Biochemist: What surface does the binder cover on this UPF0113 domain-containing protein from a Candidatus Woesearchaeota archaeon? The binder is a 67-residue minibinder.

Target: MMWDFIERFTNENLVDEESVFQLGEEWYSVPKSLFKLGKDLPRHPVFVGTFLGRKKNNYIVPGVALLDLLAASKKTKKVFVADKAGWLFVCGKNVLHSSVQNVENAPQKGDWVLVMQSEDCLGFGEVETELSDAKGAIKNLFDIGDFLRRERKN

Starting binder: MRRLYRALKEFYDQMPKNEDPEQMVANIRILRRALQLYERIVYGGDEDDEELIEEFEELLEEGQENQ

Folding the sequences together gives this model.
């Protein structure tokens, strides 16, 4: 499940399988050295993993750390958007193709892409029509504001 | 932790009222950093939460003064 999520963006191995684990519905990473050190300690150590995301039904809701891990890879598919489009995306809106200023790694129709504002990852979306289609939009699949809208919907 | 969530939500809810492009980018960066701290406080186990909470609150207070 976590690997299927990452594979939507890149074929690169971004984390070692031994350093990523699930605790309930939550996914964490820990450096190998810290994991091995915990096993050698005379007491059971406090858990020190970095939160990556949460399982929700059949998909992953990423945390900021996982978004940043994906964004740090030069092989991850990305679109870079104008400042106003980035703002609207964080408000839950789609990204108009006309607002895309640059791309990395040749995103194609059907691909999931990180939505970037300069060096900051704001979330990810799906390229539903070819990016050359001036009337198209990238569908907002997740943005960093989602947690703050969804939690208070009711 | 509901206090931390509420502070994040208040900051986020005020962001749509700002139309200055430079401030829009700055607010997004503040939101991202505040979310990073929130995740470390709520899901982390290796640090003094009080220092992280102080940093979180100072960040959001500064951000709200700029809105």
């Amino acid at each position: 499940m976590m690997w299927d999520f990452i594979e939507r963006f890149t074929n690169e191995n971004l984390v070692d399988e031994e350093s990523v684990f699930q605790l309930g519905e939550e996914w964490y990473s820990v450096p190998k050295s810290l994991f091995k050190l915990g096993k050698d300690l005379p007491r059971h150590p406090v858990f020190v993993g970095t939160f990556l995301g949460r399982k929700k039904n059949n998909y992953i809701v990423p945390g900021v750390a996982l978004l940043d891990l994906l964004a740090a890879s030069k092989k991850t598919k990305k679109v870079f958007v104008a400042d106003k489009a980035g703002w609207l995306f964080v408000c839950g809106k789609n990204v108009l193709h006309s607002s895309v200023q640059n791309v990395e790694n040749a995103p194609q129709k059907g691909d999931w892409v990180l939505v970037m504002q300069s060096e900051d990852c704001l979330g990810f979306g799906e390229v539903e029509t070819e990016l050359s289609d001036a009337k198209g939009a990238i569908k907002n699949l997740f943005d960093i504001g989602d947690f703050l809208r969804r939690e208070r919907k009711n | 932790m509901r206090r931390l969530y509420r502070a994040l939500k208040e900051f986020y809810d005020q962001m749509p009222k700002n139309e200055d492009p430079e401030q829009m980018v700055a607010n997004i960066r503040i939101l991202r950093r505040a979310l990073q701290l929130y995740e470390r406080i709520v899901y982390g186990g290796d640090e003094d939460d009080e220092e992280l909470i102080e940093e979180f609150e100072e960040l959001l207070e500064e951000g709200q003064e700029n809105q």

Structural biologist: The binder's first two helices cover a hydrophobic patch including the target's Trp87, Val90, Ile144, Phe147 and Leu148, beside the acidic Asp68 and Asp120. All structures and binding changes here are computed from predicted interfaces, not measured.

Biochemist: What happens in the first trial, L31K+E39K?

Structural biologist: It underperforms badly in silico. Originally, binder Leu31 rests on target Ile144, while binder Glu39 contacts target Phe51, Gly63 and Val64, hydrogen-bonding to the Val64 backbone. The variant has no reliable placement. Charging a hydrophobic contact and reversing an acid's charge could each be responsible.

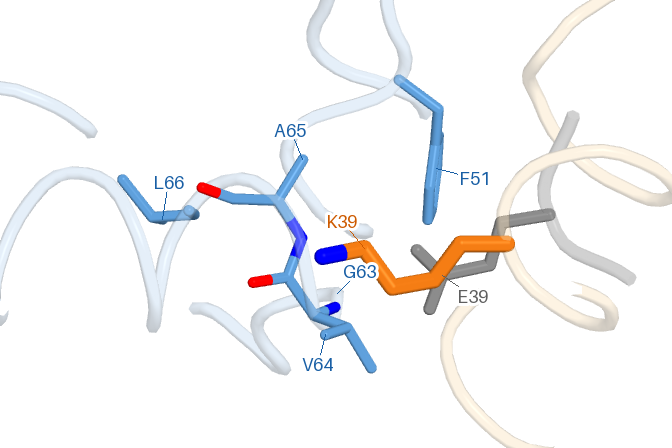
E39K, overlaid on the earlier pose near target Phe51, Gly63 and Val64, with the old side chain gray, the new orange and target residues blue. Throughout, dashed lines are the polar contacts of just the one model drawn; the text goes by what most predictions agree on, which may be fewer bonds.

Biochemist: And Y5F+V25P+D46R+E54A?

Structural biologist: That is predicted to be neutral. Without its hydroxyl, binder residue 5 loses a hydrogen bond to target Phe147's backbone but still lies against Phe147 and Leu148, so the ring may matter more. Binder Pro25 keeps target Asp83 and loses Gln117, while binder positions 46 and 54 make no lasting contact.

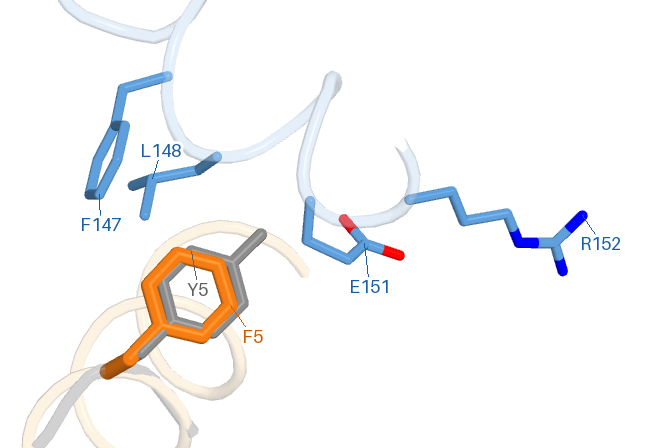
Y5F beside target Phe147, Leu148 and Arg152.

Biochemist: What about P16Q alone?

Structural biologist: It outperforms the start in silico and becomes the baseline. Binder residue 16, in helix 1, moves from target Trp87 to Cys91. Binder Met15 gains a backbone hydrogen bond to target Trp87, and binder Met24 reaches target Lys84. Removing proline's constraint may let this stretch settle more comfortably.

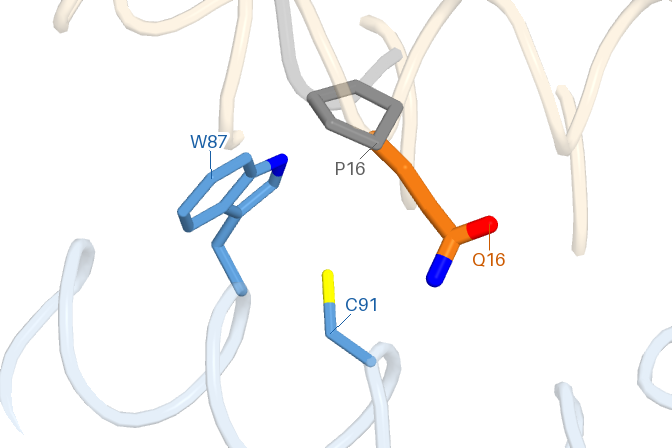
P16Q with target Trp87 and Cys91.

Biochemist: How does Y43M compare?

Structural biologist: It ranks level with the baseline, which stands. In helix 2, methionine keeps the contact with target Phe51 but gives up tyrosine's contact with Glu26 and its backbone hydrogen bond to Tyr28. Those appear dispensable.

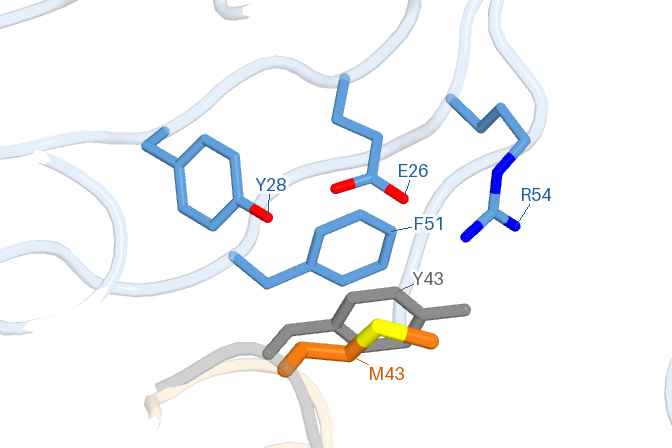
Y43M among target Glu26, Tyr28, Phe51 and Arg54.

Biochemist: Y12M+Q16L+V25Y+I28T?

Structural biologist: The calculation disfavors it. Binder Met12 still meets target Gly145 and Leu148 but loses tyrosine's hydrogen bonds to Arg149 and the Val90 backbone. Binder Thr28 leaves target Trp87, Leu16 stays on target Cys91, and Tyr25 adds target Gln117. The losses at 12 and 28 are plausible causes, though neither is isolated.

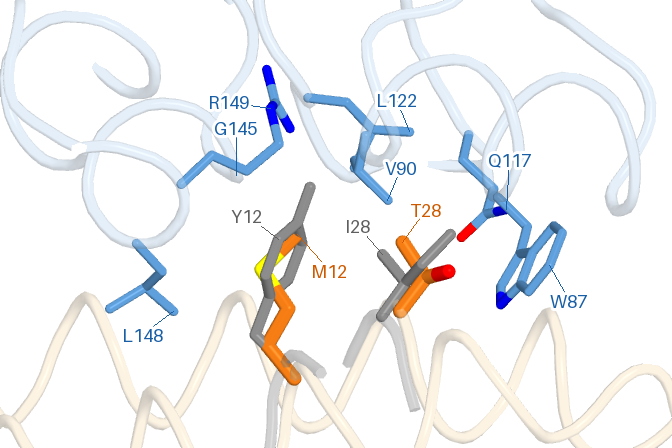
Y12M+I28T with target Trp87, Val90, Leu148 and Arg149.

Biochemist: What does M15I+I28T+L31R+E39P do?

Structural biologist: It ranks far lower, and no trustworthy pose emerges. Binder positions 28 and 31, previously against hydrophobic target residues such as Trp87 and Ile144, turn polar or charged. Proline removes the acid at 39 and may distort helix 2. The effect on binder residue 15's backbone bond is unknown.

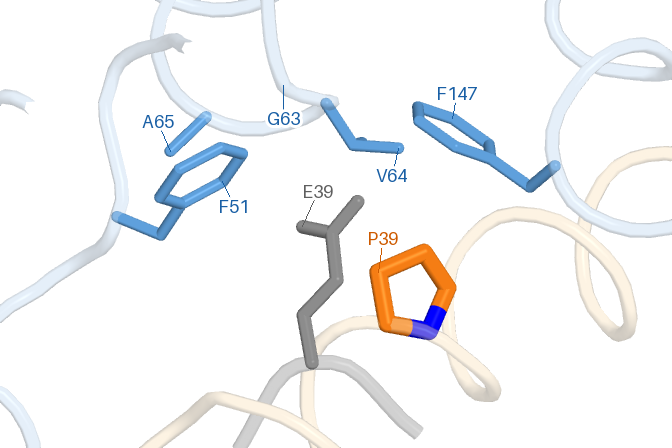
E39P near target Phe51, Gly63 and Val64.

Biochemist: And R29H+E39V?

Structural biologist: The pair is expected to hurt. Binder His29 reduces a salt bridge with target Asp120 to a hydrogen bond. Binder Val39 retains only target Phe51, having no polar group for the Val64 backbone. Either could contribute.

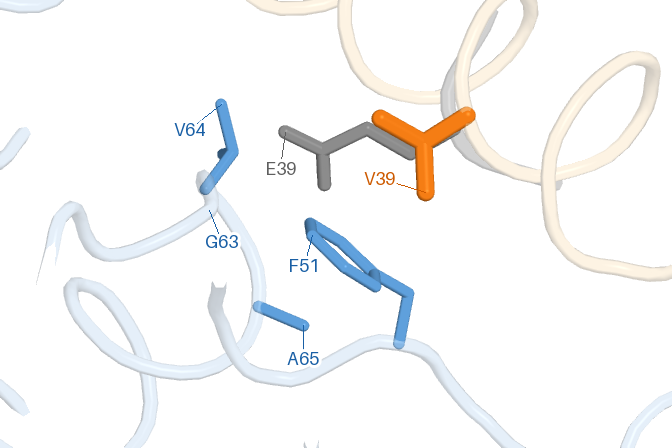
E39V with target Phe51, Gly63 and Val64.

Biochemist: What about L35F+E39D?

Structural biologist: The predicted effect is neutral, so the baseline stays. Binder Phe35 trades target Val64 and Ile144 for Phe147 and Leu148. Binder Asp39 also retains only target Phe51, so glutamate's hydrogen bond is not indispensable. Keeping the negative charge may suffice, or the new ring may compensate.

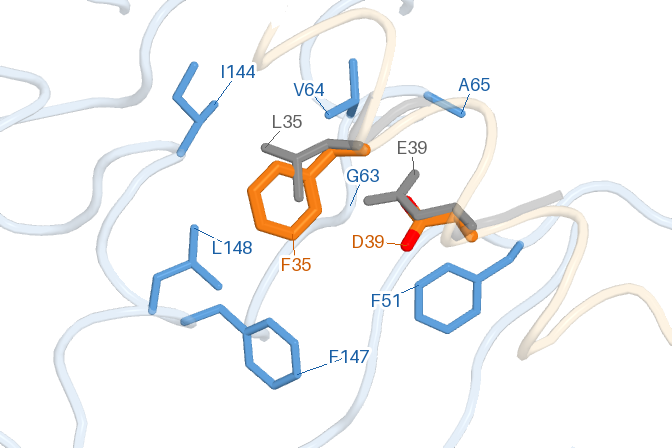
L35F+E39D with target Phe51, Val64, Ile144, Phe147 and Leu148.

Biochemist: M24Q+D46R?

Structural biologist: This is favored by the calculation, and both substitutions carry forward. Binder Gln24 stays on target Trp87 but leaves Lys84, and binder Arg46, in a loop, just grazes target Phe47. Binder Arg2 picks up target Asn154, while binder Met15 loses its backbone bond. These contacts don't clearly explain the gain.

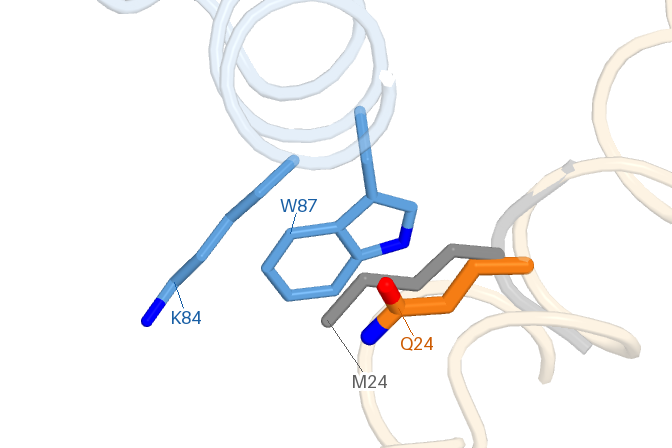
M24Q beside target Lys84 and Trp87.

Biochemist: How does I28F+R32I fare?

Structural biologist: It is predicted to be strongly deleterious. Binder Arg32 formed salt bridges with target Asp68 and Asp120 and a hydrogen bond to the Cys121 backbone, and isoleucine can make none of them. Binder Phe28 spreads onto target Asp83, Gly86 and Leu122, and the pose shifts. Lost charge pairing and excess bulk are both suspects.

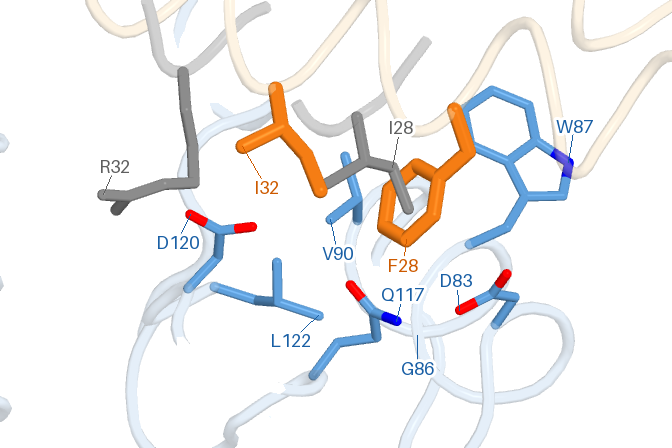
I28F+R32I with target Trp87, Val90, Asp120 and Leu122.

Biochemist: And E50P?

Structural biologist: Its rank is essentially unchanged, and the baseline keeps Glu50. Neither side chain at this helix 3 position engages the target, which probably explains the tolerance.

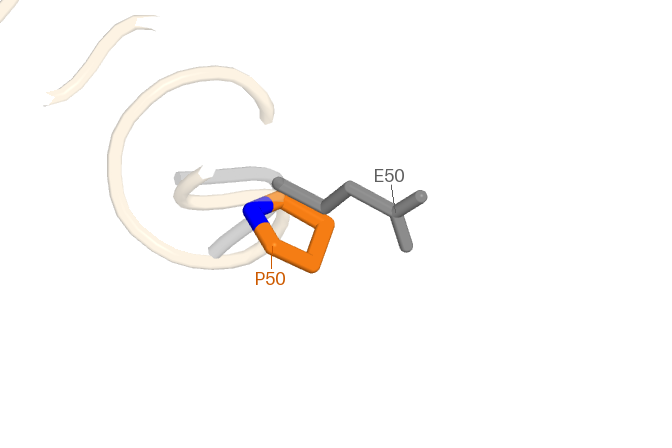
E50P, with no target residue near enough to draw.

Biochemist: Q16Y+L35F+G44F+R46E?

Structural biologist: That ranks much lower. Binder Tyr16 keeps target Cys91, and Phe35 again reaches target Phe147 and Leu148. Binder Phe44 presses against target Tyr28, Phe47, Val48 and Gly49, where glycine had hardly any contact, and binder Glu46 loses touch with the target. Since L35F was tolerated earlier, crowding at 44 or charge reversal at 46 seems likelier, though Tyr16 isn't excluded.

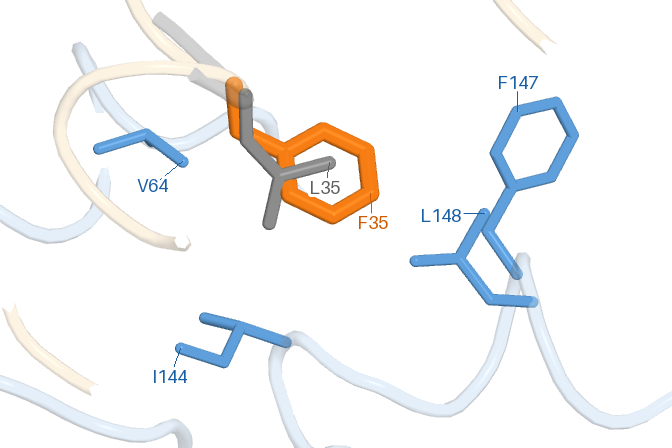
L35F among target Val64, Ile144, Phe147 and Leu148.

Biochemist: What about M15I+N18D+R32K+Q36K?

Structural biologist: It is heavily disfavored by the calculation. Binder Lys32 and Lys36 both pair with target Asp68, but position 32 loses Asp120. Arginine's broad guanidinium can span both acids, so charge alone may not suffice. Binder Ile15 settles on target Trp87 and binder Asp18 drifts off it, so the blame may be shared.

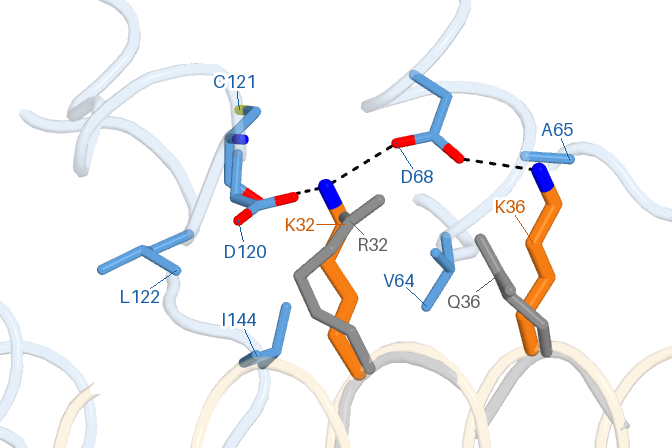
R32K+Q36K with target Asp68, Asp120 and Cys121.

Biochemist: R2E+Y12D?

Structural biologist: It underperforms in silico. Binder Glu2 loses target Asn154. Binder Asp12 touches only target Leu148, forming no salt bridge with Arg149. As with methionine, tyrosine's hydrogen bonds vanish, suggesting that its reach and hydroxyl suit this site.

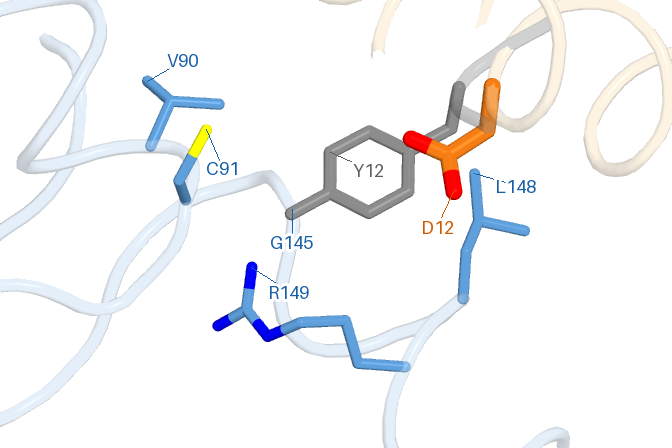
Y12D near target Val90, Gly145, Leu148 and Arg149.

Biochemist: And K9A+M15I+Q16V+E39K?

Structural biologist: The set is expected to hurt substantially. Binder Ala9 exchanges a hydrogen bond to target Leu148's backbone for contact with Arg152. Binder Ile15 meets target Trp87, Val16 keeps target Cys91, and Lys39 retains only target Phe51. Every variant lacking an acid at 39 has ranked lower, but so has every one with Ile15, always alongside other substitutions.

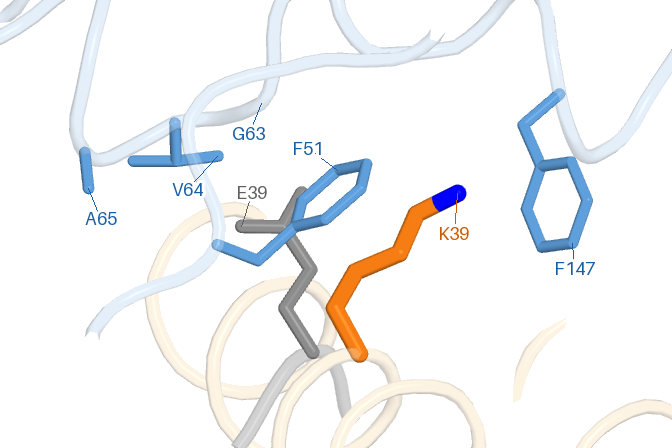
E39K with target Phe51, Gly63 and Val64.

Biochemist: What does Q16L+V25Q give?

Structural biologist: A predicted tie, leaving the baseline as it is. Binder Leu16 keeps target Cys91. Binder Gln25 adds hydrogen bonds to target Gln117 and the Asp83 backbone, but binder Ile28 leaves target Val90 and binder Arg29 loses its salt bridge to target Asp120. Gains and losses may cancel.

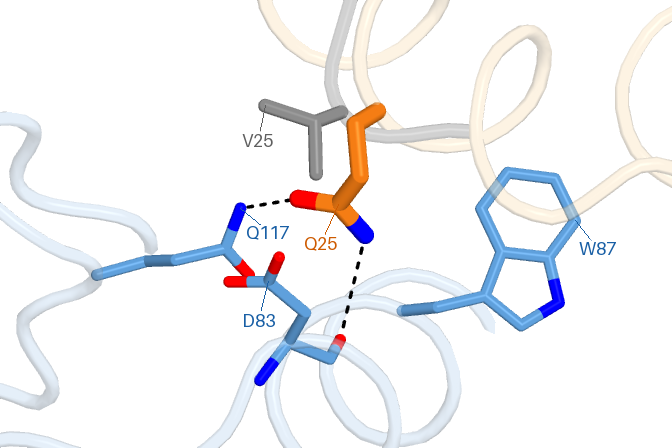
V25Q with target Asp83, Trp87 and Gln117.

Biochemist: And K9I+I28V+Y43P+Q64I?

Structural biologist: The combination is predicted to be beneficial and becomes the baseline. Binder Ile9 replaces a hydrogen bond with hydrophobic contact on target Leu148. Binder Val28 keeps target Trp87 and swaps Val90 for Leu122. Binder Pro43 sheds target Glu26 and Arg54 but keeps Phe51 and the backbone bond to Tyr28. Binder Ile64 stays off the interface, and binder Met15 regains its backbone bond. Better hydrophobic fit is plausible, but no single substitution can be credited.

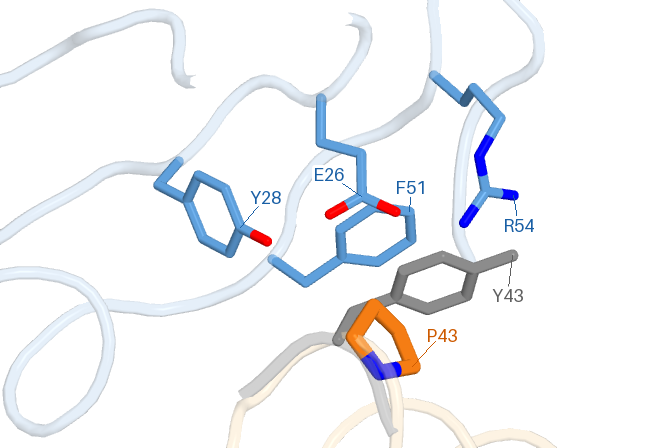
Y43P with target Glu26, Tyr28, Phe51 and Arg54.

Biochemist: Which design comes out best overall?

Structural biologist: That one, carrying K9I+P16Q+M24Q+I28V+Y43P+D46R+Q64I. It ranks far higher than the start, with a confidently predicted interface.

Final binder: MRRLYRALIEFYDQMQKNEDPEQQVANVRILRRALQLYERIVPGGREDDEELIEEFEELLEEGIENQ

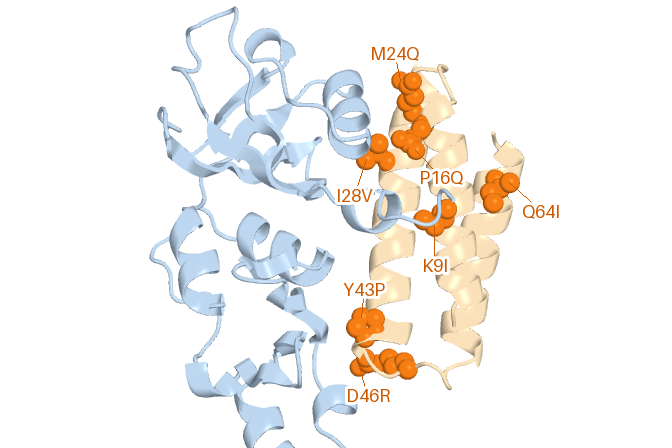
The final complex, with the target pale blue, the binder pale orange and side chains that differ from the start as orange spheres.

Biochemist: So what does this target want from a binder?

Structural biologist: In helix 1, the predictions favor an aromatic ring at 5 and aliphatic residues at 8 and 9 over the target's Phe147 and Leu148. They favor tyrosine at 12, bonding to target Val90 and Arg149, and glutamine or leucine rather than proline at 16.

In helix 2, they favor a compact hydrophobe at 28 against target Trp87, hydrophobes at 31 and 35 near target Ile144, arginine at 32 spanning target Asp68 and Asp120, and an acid at 39 beside target Phe51 and Val64. Binder positions 25, 43 and 50 look permissive.

They disfavor combinations that replace the binder's Tyr12 or Arg32, remove the acid at 39, charge 31, or put isoleucine at 15 or phenylalanine at 28 or 44. Those warnings all come from grouped substitutions, so each individual cause remains an inference.